# Designing an antibody Fv against a bacterial OB-fold protein

The target is a bacterial nucleic acid binding OB-fold protein of the tRNA/helicase type: MKTFPKLMLLFGLTFLLLTSSSWAQGRTASRADRGRIHYSTLYKPETVEKIRGEVVSLGKTISGNGRDMCEYLTLKTSKGNVWVILKPQSYKPAVNLNIKPSDQLEITGSRIMLPGKTSLIAAKVQIGNDIMLLRDVKTGRPAWAVGDDWHVR

Starting Fv (chains numbered sequentially and prefixed H: and L:, leaving target residues unprefixed): VH: EVQLQQSGPELVKPGASVKISCKASGYTFTGNNINWVKQSHGKSLEWIGDINPDNGKTSYNQKFKARATLTVDKSSSTAYMELRSLTSEDSAVYYCVKGNMLVPGAKVLNVWGTGTTVTVSS VL: DIVMTQSPASLAVSLGQRATISCRASKSLLVKPFNNLHWYQQKPGQPPKLLIYLADHLQSGVPVRFSGSGSGTDFTLNIHPVEEEDVATYYCQHSLKGPITFGSGTKLEIK

The two are predicted to dock like this:
Amino acid sequence: MKTFPKLMLLFGLTFLLLTSSSWAQGRTASRADRGRIHYSTLYKPETVEKIRGEVVSLGKTISGNGRDMCEYLTLKTSKGNVWVILKPQSYKPAVNLNIKPSDQLEITGSRIMLPGKTSLIAAKVQIGNDIMLLRDVKTGRPAWAVGDDWHVR
Amino acid sequence: EVQLQQSGPELVKPGASVKISCKASGYTFTGNNINWVKQSHGKSLEWIGDINPDNGKTSYNQKFKARATLTVDKSSSTAYMELRSLTSEDSAVYYCVKGNMLVPGAKVLNVWGTGTTVTVSS
Amino acid sequence: DIVMTQSPASLAVSLGQRATISCRASKSLLVKPFNNLHWYQQKPGQPPKLLIYLADHLQSGVPVRFSGSGSGTDFTLNIHPVEEEDVATYYCQHSLKGPITFGSGTKLEIK
Repeated sequence: MKTFPKLMLLFGLTFLLLTSSSWAQGRTASRADRGRIHYSTLYKPETVEKIRGEVVSLGKTISGNGRDMCEYLTLKTSKGNVWVILKPQSYKPAVNLNIKPSDQLEITGSRIMLPGKTSLIAAKVQIGNDIMLLRDVKTGRPAWAVGDDWHVR
Repeated sequence: EVQLQQSGPELVKPGASVKISCKASGYTFTGNNINWVKQSHGKSLEWIGDINPDNGKTSYNQKFKARATLTVDKSSSTAYMELRSLTSEDSAVYYCVKGNMLVPGAKVLNVWGTGTTVTVSS
Repeated sequence: DIVMTQSPASLAVSLGQRATISCRASKSLLVKPFNNLHWYQQKPGQPPKLLIYLADHLQSGVPVRFSGSGSGTDFTLNIHPVEEEDVATYYCQHSLKGPITFGSGTKLEIK
């Protein structure tokens, strides 16, 4: 009995150390993480498509990291409205397209399935001759990524 | 539709100056820099500089900085390049070009003007 | 200044065949995930026209027979199949640092 409990205590102590680190991080972010969408992990090259339409509205939603708002727009297309995820609010692209309602856009991005929404994660936005690049179309790597572990962000 | 209409050909003597105009239409003139590019007799392209049409801020290629002046007139949506102390090596076609900064360090020259031929002859 | 080296200086290709044009930069043009390399076409008597941006992105209105590839310092423009209207000089360009610089051009002819 004592030898088996000692082995369980050592395994339990290692587990407690691991759970203590996870508990500290998990407790801080647990409620926010449950409702968050990690858009970079949802980007799939095989669902990339090009859509054209008119901007209906612009807005913000909580990003997967919980500290940043993610900008989006609603695009009216011939096939219905599409919810287009753009970028974190904190990322400042090198070009300001000054996108407004009624603007005509061409958007290349990954079609994703969200409940009740036809949705697209944008990689490229074009208005007239002006282009804003947000992600590598082939991989989904965002322009705001740091390092090679961008899939977890 | 974006268009950059340049002034007509110039024939000038060595030591003179030339001022080329570039009238923009079909887009908001502010927000994108106007670039100037020299092309010597159908050969190499050389970037001269650019200007922010909103605030007039300029950047120059050091090769041209002493002799070139870029300006804008917002009210007429017109950019200008003045090149001074001309030599025969300045005989070229000069383009104004609308830029698009895609991401930091990735500027494309996506709309080119009609071009202005400058001939410097003694 | 970043030096852009194009090869060949001229190229003669039969109609319907493949033309391959190379551009090498003296420094890497990659700022992840983007390669800061652009391709222009200049037909005789015309201004240059943007064909491809960021190494492999086709500009709107450019035929799909044009394609770009490469990363870092080595880049390629391909034209397949070559058509009569492709007779032009092709330039590569960067804007990563210092002055914008261009390659010396590659003249494409039909043989």

All structures and outcomes here are computed predictions, untested by experiment.

## 1. What do H:p.Met101Gly and L:p.Tyr53Arg do to the starting design?

Predicted binding is far weaker, and the mutant cannot be placed reliably on the target. Originally, H:Met101 rests against Ala94, while the framework residue L:Tyr53 hydrogen-bonds to Lys124 and lies against Ile131. Glycine removes a nonpolar side chain, and arginine may be repelled by Lys124. The starting design remains the current lead.

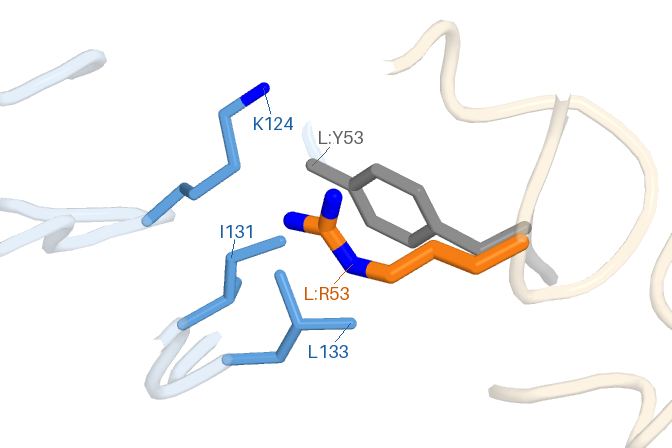
L:p.Tyr53Arg is overlaid on the earlier pose, with the old side chain gray, the new one orange, and target Lys124, Ile131 and Leu133 blue. These views use one predicted model apiece and draw its polar contacts as dashes; a bond that most other predictions lack is treated as absent in the text.

## 2. How do H:p.Asn100Asp, H:p.Asn110Arg and L:p.Leu54Ile fare?

This mutant ranks far worse and is dropped, with no dependable complex to inspect. In the current lead, H:Asn100 and H:Asn110 of CDR-H3 hydrogen-bond to the backbones of Ile131 and Asn129 respectively, and L:Leu54 touches Leu133. H:Asn100 also lies against Asp130, so an aspartate there could bring like charges together.

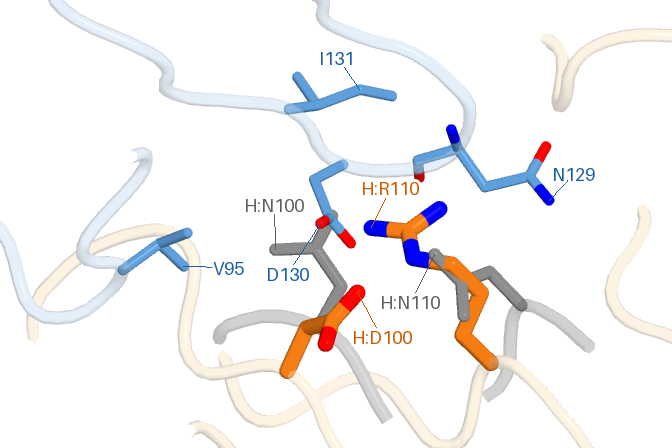
H:p.Asn100Asp and H:p.Asn110Arg appear with target Asn129, Asp130 and Ile131.

## 3. What follows from H:p.Met101Pro with L:p.Tyr53Phe?

Predicted binding is stronger, and this becomes the current lead. H:Pro101 keeps the Ala94 contact, adds Val95 and may stiffen CDR-H3. L:Phe53 gives up the hydrogen bond but packs against Lys124 and Ile131, suggesting that the ring matters more than the hydroxyl.

Elsewhere, hydrogen bonds form from H:Asn110 to Asp130, the L:Leu58 backbone to Lys124, and L:Gln59 to Gln126, while H:Pro104 leaves Ala94. Neither replacement can be credited alone.

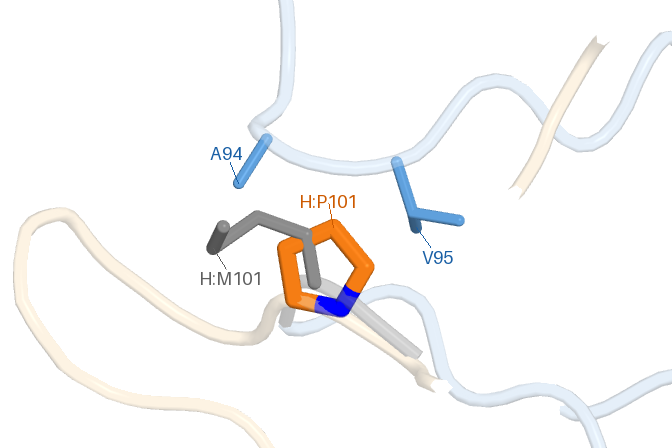
H:p.Met101Pro is shown beside target Ala94 and Val95.

## 4. What happens with H:p.Asn110Lys, L:p.Leu54Trp and L:p.Leu58Trp?

The mutant ranks far worse than the current lead, and its placement is uncertain. Lysine probably cannot reproduce the hydrogen bonds of H:Asn110 to Asn129 and Asp130. In CDR-L2, L:Leu54 only grazes Leu133 and L:Leu58 bonds through its backbone, so the tryptophans may add bulk where it cannot fit.

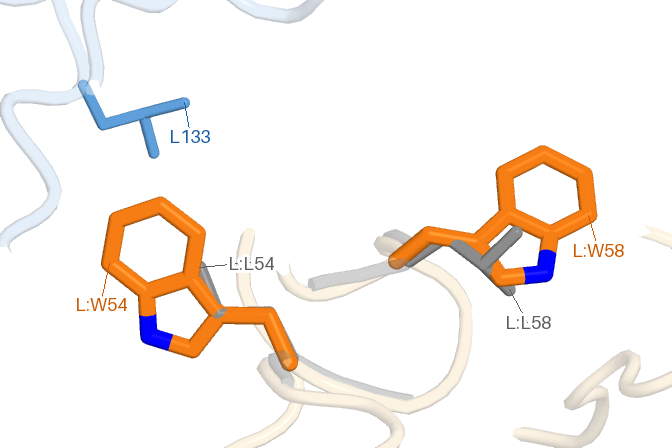
L:p.Leu58Trp and L:p.Leu54Trp are overlaid on the earlier pose near target Leu133.

## 5. What does L:p.Gln59Asn do alone?

It ranks better and is carried forward. In CDR-L2, L:Gln59 hydrogen-bonds to Gln126 and the Asn129 backbone and touches Ile131. Asparagine keeps only the Gln126 bond, and H:Asn110 loses its bond to Asp130. The shorter amide may reach Gln126 with less strain, but the contacts alone do not explain the gain.

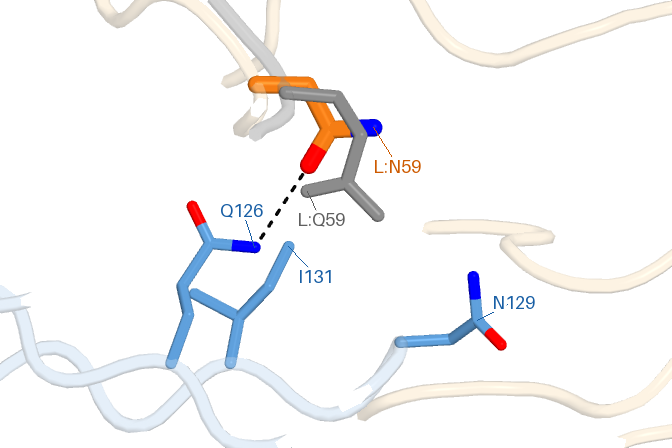
L:p.Gln59Asn appears with target Gln126, Asn129 and Ile131.

## 6. How does pairing L:p.Pro33Glu with L:p.Asp56Ser turn out?

Predicted binding is much weaker, so the current lead stands. In CDR-L1, L:Glu33 retains proline's contact with Arg141 and hydrogen-bonds to Thr139, but sits near the likewise negative Asp136. In CDR-L2, serine removes a similar repulsion with Asp136, yet trades a salt bridge to Lys138 for simple packing. These costs may outweigh the benefits in this particular background.

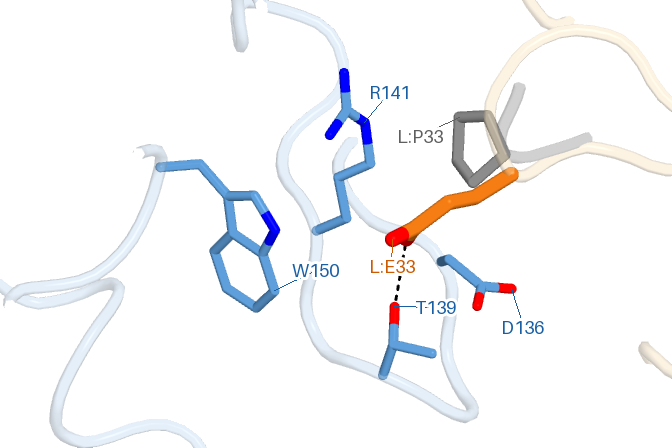
L:p.Pro33Glu is drawn with target Asp136, Thr139, Arg141 and Trp150.

## 7. What comes of H:p.Leu102Ala, H:p.Val103Asp and L:p.Phe53Ser?

The combination ranks far worse and yields no trustworthy bound structure. In the current lead, H:Leu102 and L:Phe53 both cover Ile131, while H:Val103 brushes Ala94 and Leu133. Shrinking the former residues and charging the latter probably strips this nonpolar patch of its partners.

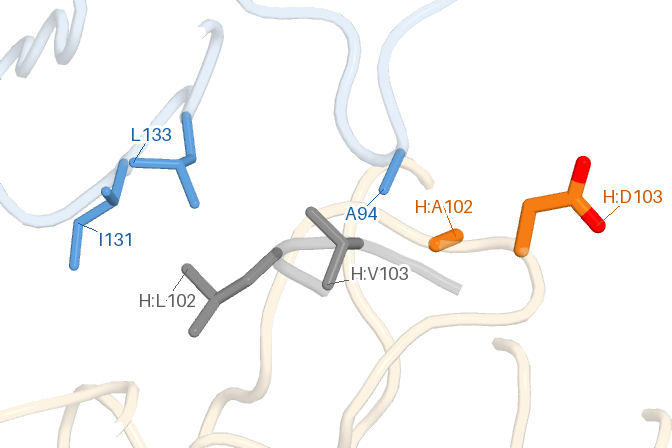
H:p.Leu102Ala and H:p.Val103Asp are overlaid on the earlier pose with target Ala94, Ile131 and Leu133.

## 8. Where do L:p.Pro33Tyr, L:p.Phe34Tyr and L:p.Leu58Lys leave the design?

It ranks about the same, and the current lead is kept. L:Tyr33 adds hydrogen bonds to Arg141 and Asp148, but L:Tyr34 only skims Leu133 and Asp136, where phenylalanine packs. These effects may cancel. L:Lys58 preserves the bond to Lys124, as expected for a contact made by the binder's backbone.

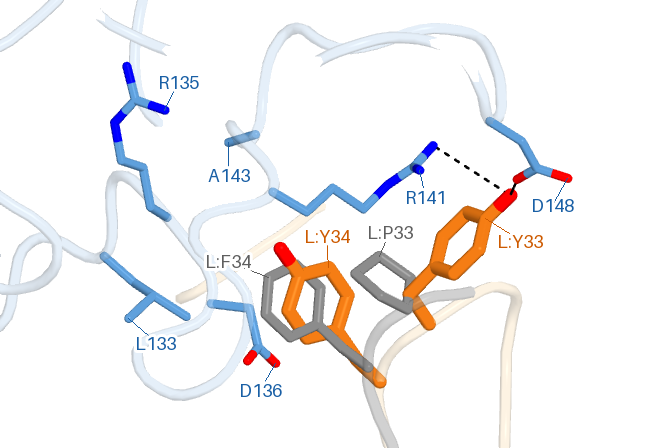
L:p.Phe34Tyr and L:p.Pro33Tyr appear with target Leu133, Asp136, Arg141 and Asp148.

## 9. What about L:p.Pro33Glu with L:p.Leu54Ile?

Predicted binding is far weaker, with no reliable bound arrangement, and the mutant is set aside. In the current lead, L:Pro33 rests on Arg141 and L:Leu54 just reaches Leu133. Glutamate might be repelled by Asp136, but there are no new contacts to confirm this.

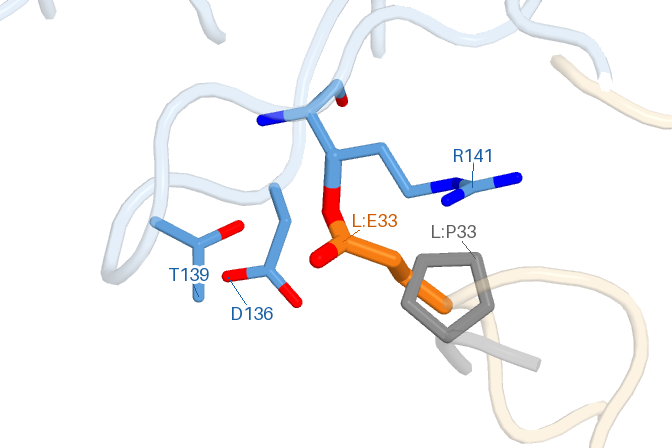
L:p.Pro33Glu is shown with target Asp136, Thr139 and Arg141.

## 10. What about L:p.Pro33Glu and L:p.Leu54Ile with L:p.Pro99Arg?

This mutant ranks better and becomes the current lead. L:Glu33 keeps the Arg141 contact, although near the negative Asp148. L:Ile54 packs more fully against Leu133 than leucine does, and L:Phe34 gains Ala143.

Only L:p.Pro99Arg separates this mutant from the previous one, so it accounts for the turnaround in this background. Neither residue at that CDR-L3 position contacts the target steadily, which suggests an indirect effect, perhaps on loop shape or overall charge.

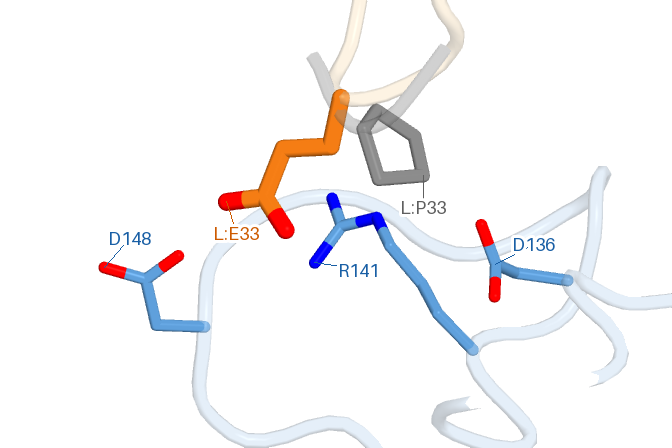
L:p.Pro33Glu is drawn with target Asp136, Arg141 and Asp148.

## 11. How do H:p.Asn32His, H:p.Ala106Ser and L:p.Asp56Ser compare with the current lead?

Together they give stronger predicted binding, and all are carried forward. In CDR-H1, a faint contact from H:Asn32 to Val95 becomes one from H:His32 to Asp130. H:Ser106, like the alanine before it, has no steady target partner. L:Ser56 loses the salt bridge but still touches Lys138, so that charge pair appears dispensable here.

The gain may come from neighbors settling, since L:Phe34 adds Arg135 and Pro142 and L:His57 adds Ala123.

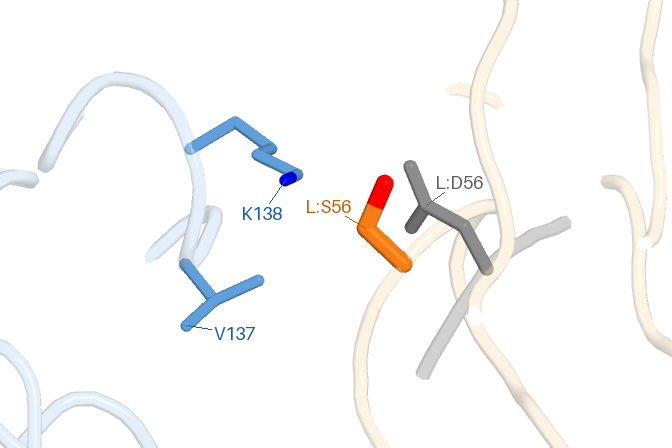
L:p.Asp56Ser appears beside target Val137 and Lys138.

## 12. What is the effect of L:p.Phe34Tyr, L:p.Phe53Ala and L:p.Ser56Phe?

The mutant ranks far worse, and no convincing complex emerges. L:Phe34 nestles among Leu133, Arg135, Asp136, Pro142 and Ala143, where a hydroxyl may fit poorly. However, mutant 8 carries that tyrosine without an overall loss. Removing the L:Phe53 ring from Lys124 and Ile131, or crowding Lys138 with L:Phe56, therefore seems a likelier cause.

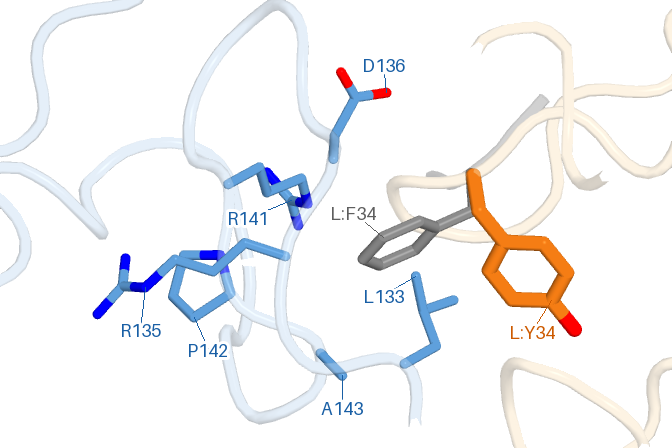
L:p.Phe34Tyr is overlaid on the earlier pose among target Leu133, Arg135, Asp136, Pro142 and Ala143.

## 13. What do H:p.Leu102Pro, L:p.Ile54Pro and L:p.Ser60Ile change?

They make predicted binding much weaker and are not kept. Both prolines touch Leu133, and H:Pro102 forms a backbone hydrogen bond with it, but leucine's packing against Ile131 disappears. L:Ile60 merely rests on Gln126, whereas serine hydrogen-bonds to Glu106 and, through its backbone, to Gln126.

Light-chain contacts with Pro142, Lys138 and Ala123 also vanish. New contacts from H:His32 and H:Asn100 to Asp130 apparently cannot compensate.

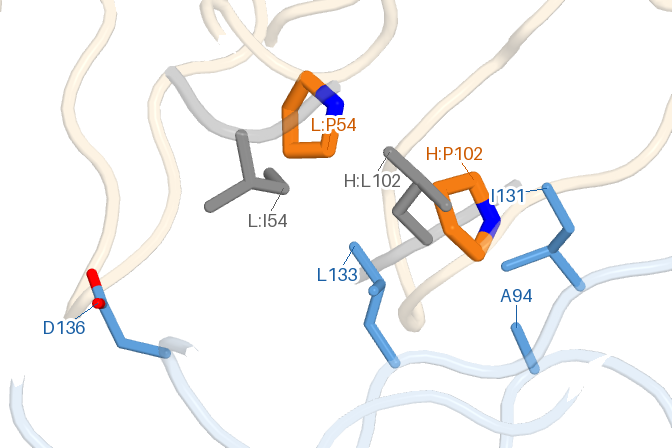
H:p.Leu102Pro and L:p.Ile54Pro appear with target Ala94, Ile131, Leu133 and Asp136.

## 14. How does L:p.Asn59Ile fare alone?

It ranks worse, so asparagine stays. Isoleucine exchanges the Gln126 hydrogen bond for packing against Ile131. H:Asn110 regains its bond to Asp130, but H:Leu102 loses Leu133, L:Phe34 loses Pro142 and L:Ser56 loses Lys138. With glutamine also outranked earlier, this position seems to prefer a side chain that is both short and polar.

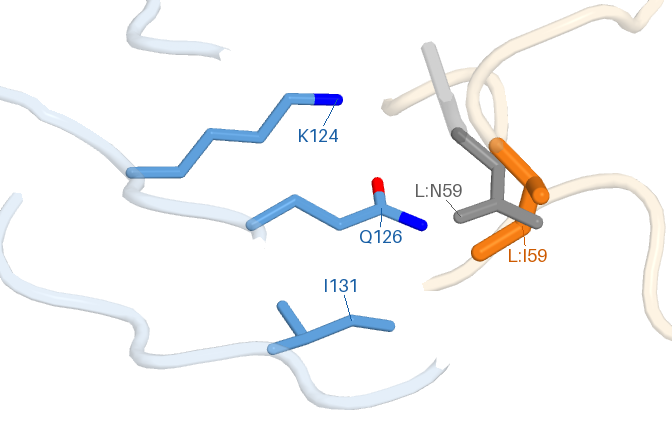
L:p.Asn59Ile is shown with target Lys124, Gln126 and Ile131.

## 15. What results from H:p.Asn100Tyr with L:p.Phe53Trp?

Predicted binding is far weaker, and the mutant has no dependable position on the target. H:Asn100 hydrogen-bonds to the Ile131 backbone, and both it and L:Phe53 pack against that residue. Larger rings may overcrowd the site, and tyrosine probably forfeits the hydrogen bond.

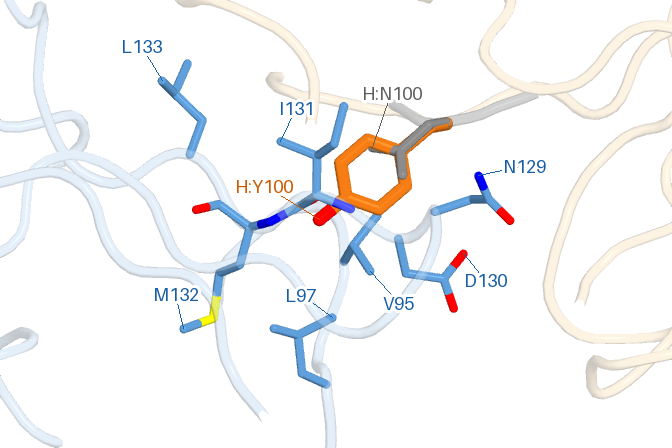
H:p.Asn100Tyr is overlaid on the earlier pose with target residues including Val95, Asp130 and Ile131.

## Which design ranks best, and what does this target want?

Mutant 11 is the overall best and ranks far better than the start. It carries H:p.Asn32His, H:p.Met101Pro, H:p.Ala106Ser, L:p.Pro33Glu, L:p.Tyr53Phe, L:p.Leu54Ile, L:p.Asp56Ser, L:p.Gln59Asn and L:p.Pro99Arg.

Final sequence: VH: EVQLQQSGPELVKPGASVKISCKASGYTFTGHNINWVKQSHGKSLEWIGDINPDNGKTSYNQKFKARATLTVDKSSSTAYMELRSLTSEDSAVYYCVKGNPLVPGSKVLNVWGTGTTVTVSS VL: DIVMTQSPASLAVSLGQRATISCRASKSLLVKEFNNLHWYQQKPGQPPKLLIFIASHLNSGVPVRFSGSGSGTDFTLNIHPVEEEDVATYYCQHSLKGRITFGSGTKLEIK

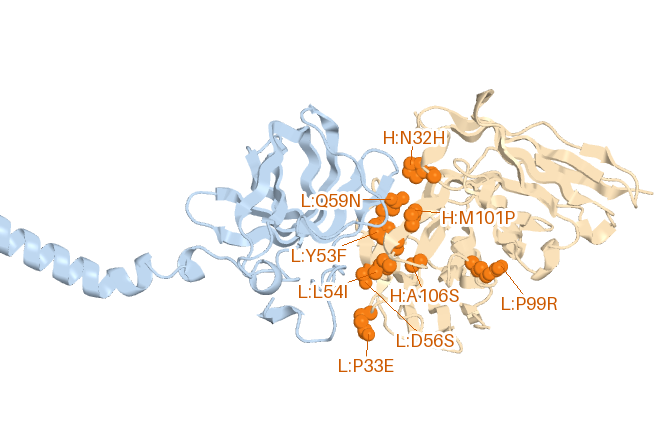
The final complex shows the target in pale blue and the binder in pale orange, with side chains that differ from the start as orange spheres.

The predictions favor nonpolar cover over the strand residues Ile131 and Leu133, supplied by H:Leu102, L:Phe53, L:Ile54 and L:Phe34, with H:Pro101 against Ala94 and Val95. Around this core they favor compact hydrogen-bonding side chains: H:Asn100, H:Asn110 and L:His57 for the target's backbone, L:Asn59 for Gln126 and L:Ser60 for Glu106. H:Lys98 adds a salt bridge to Asp130, though neither it nor L:His57 is varied.

They disfavor a nonpolar replacement for L:Asn59. On the less direct evidence of combined replacements, they also disfavor shrinking, charging or greatly enlarging the core side chains, and replacing the CDR-H3 asparagines. Charge changes near the target loop from Asp136 to Arg141 depend on the rest of the binder, including residues with no steady target contact, and are best judged in combination.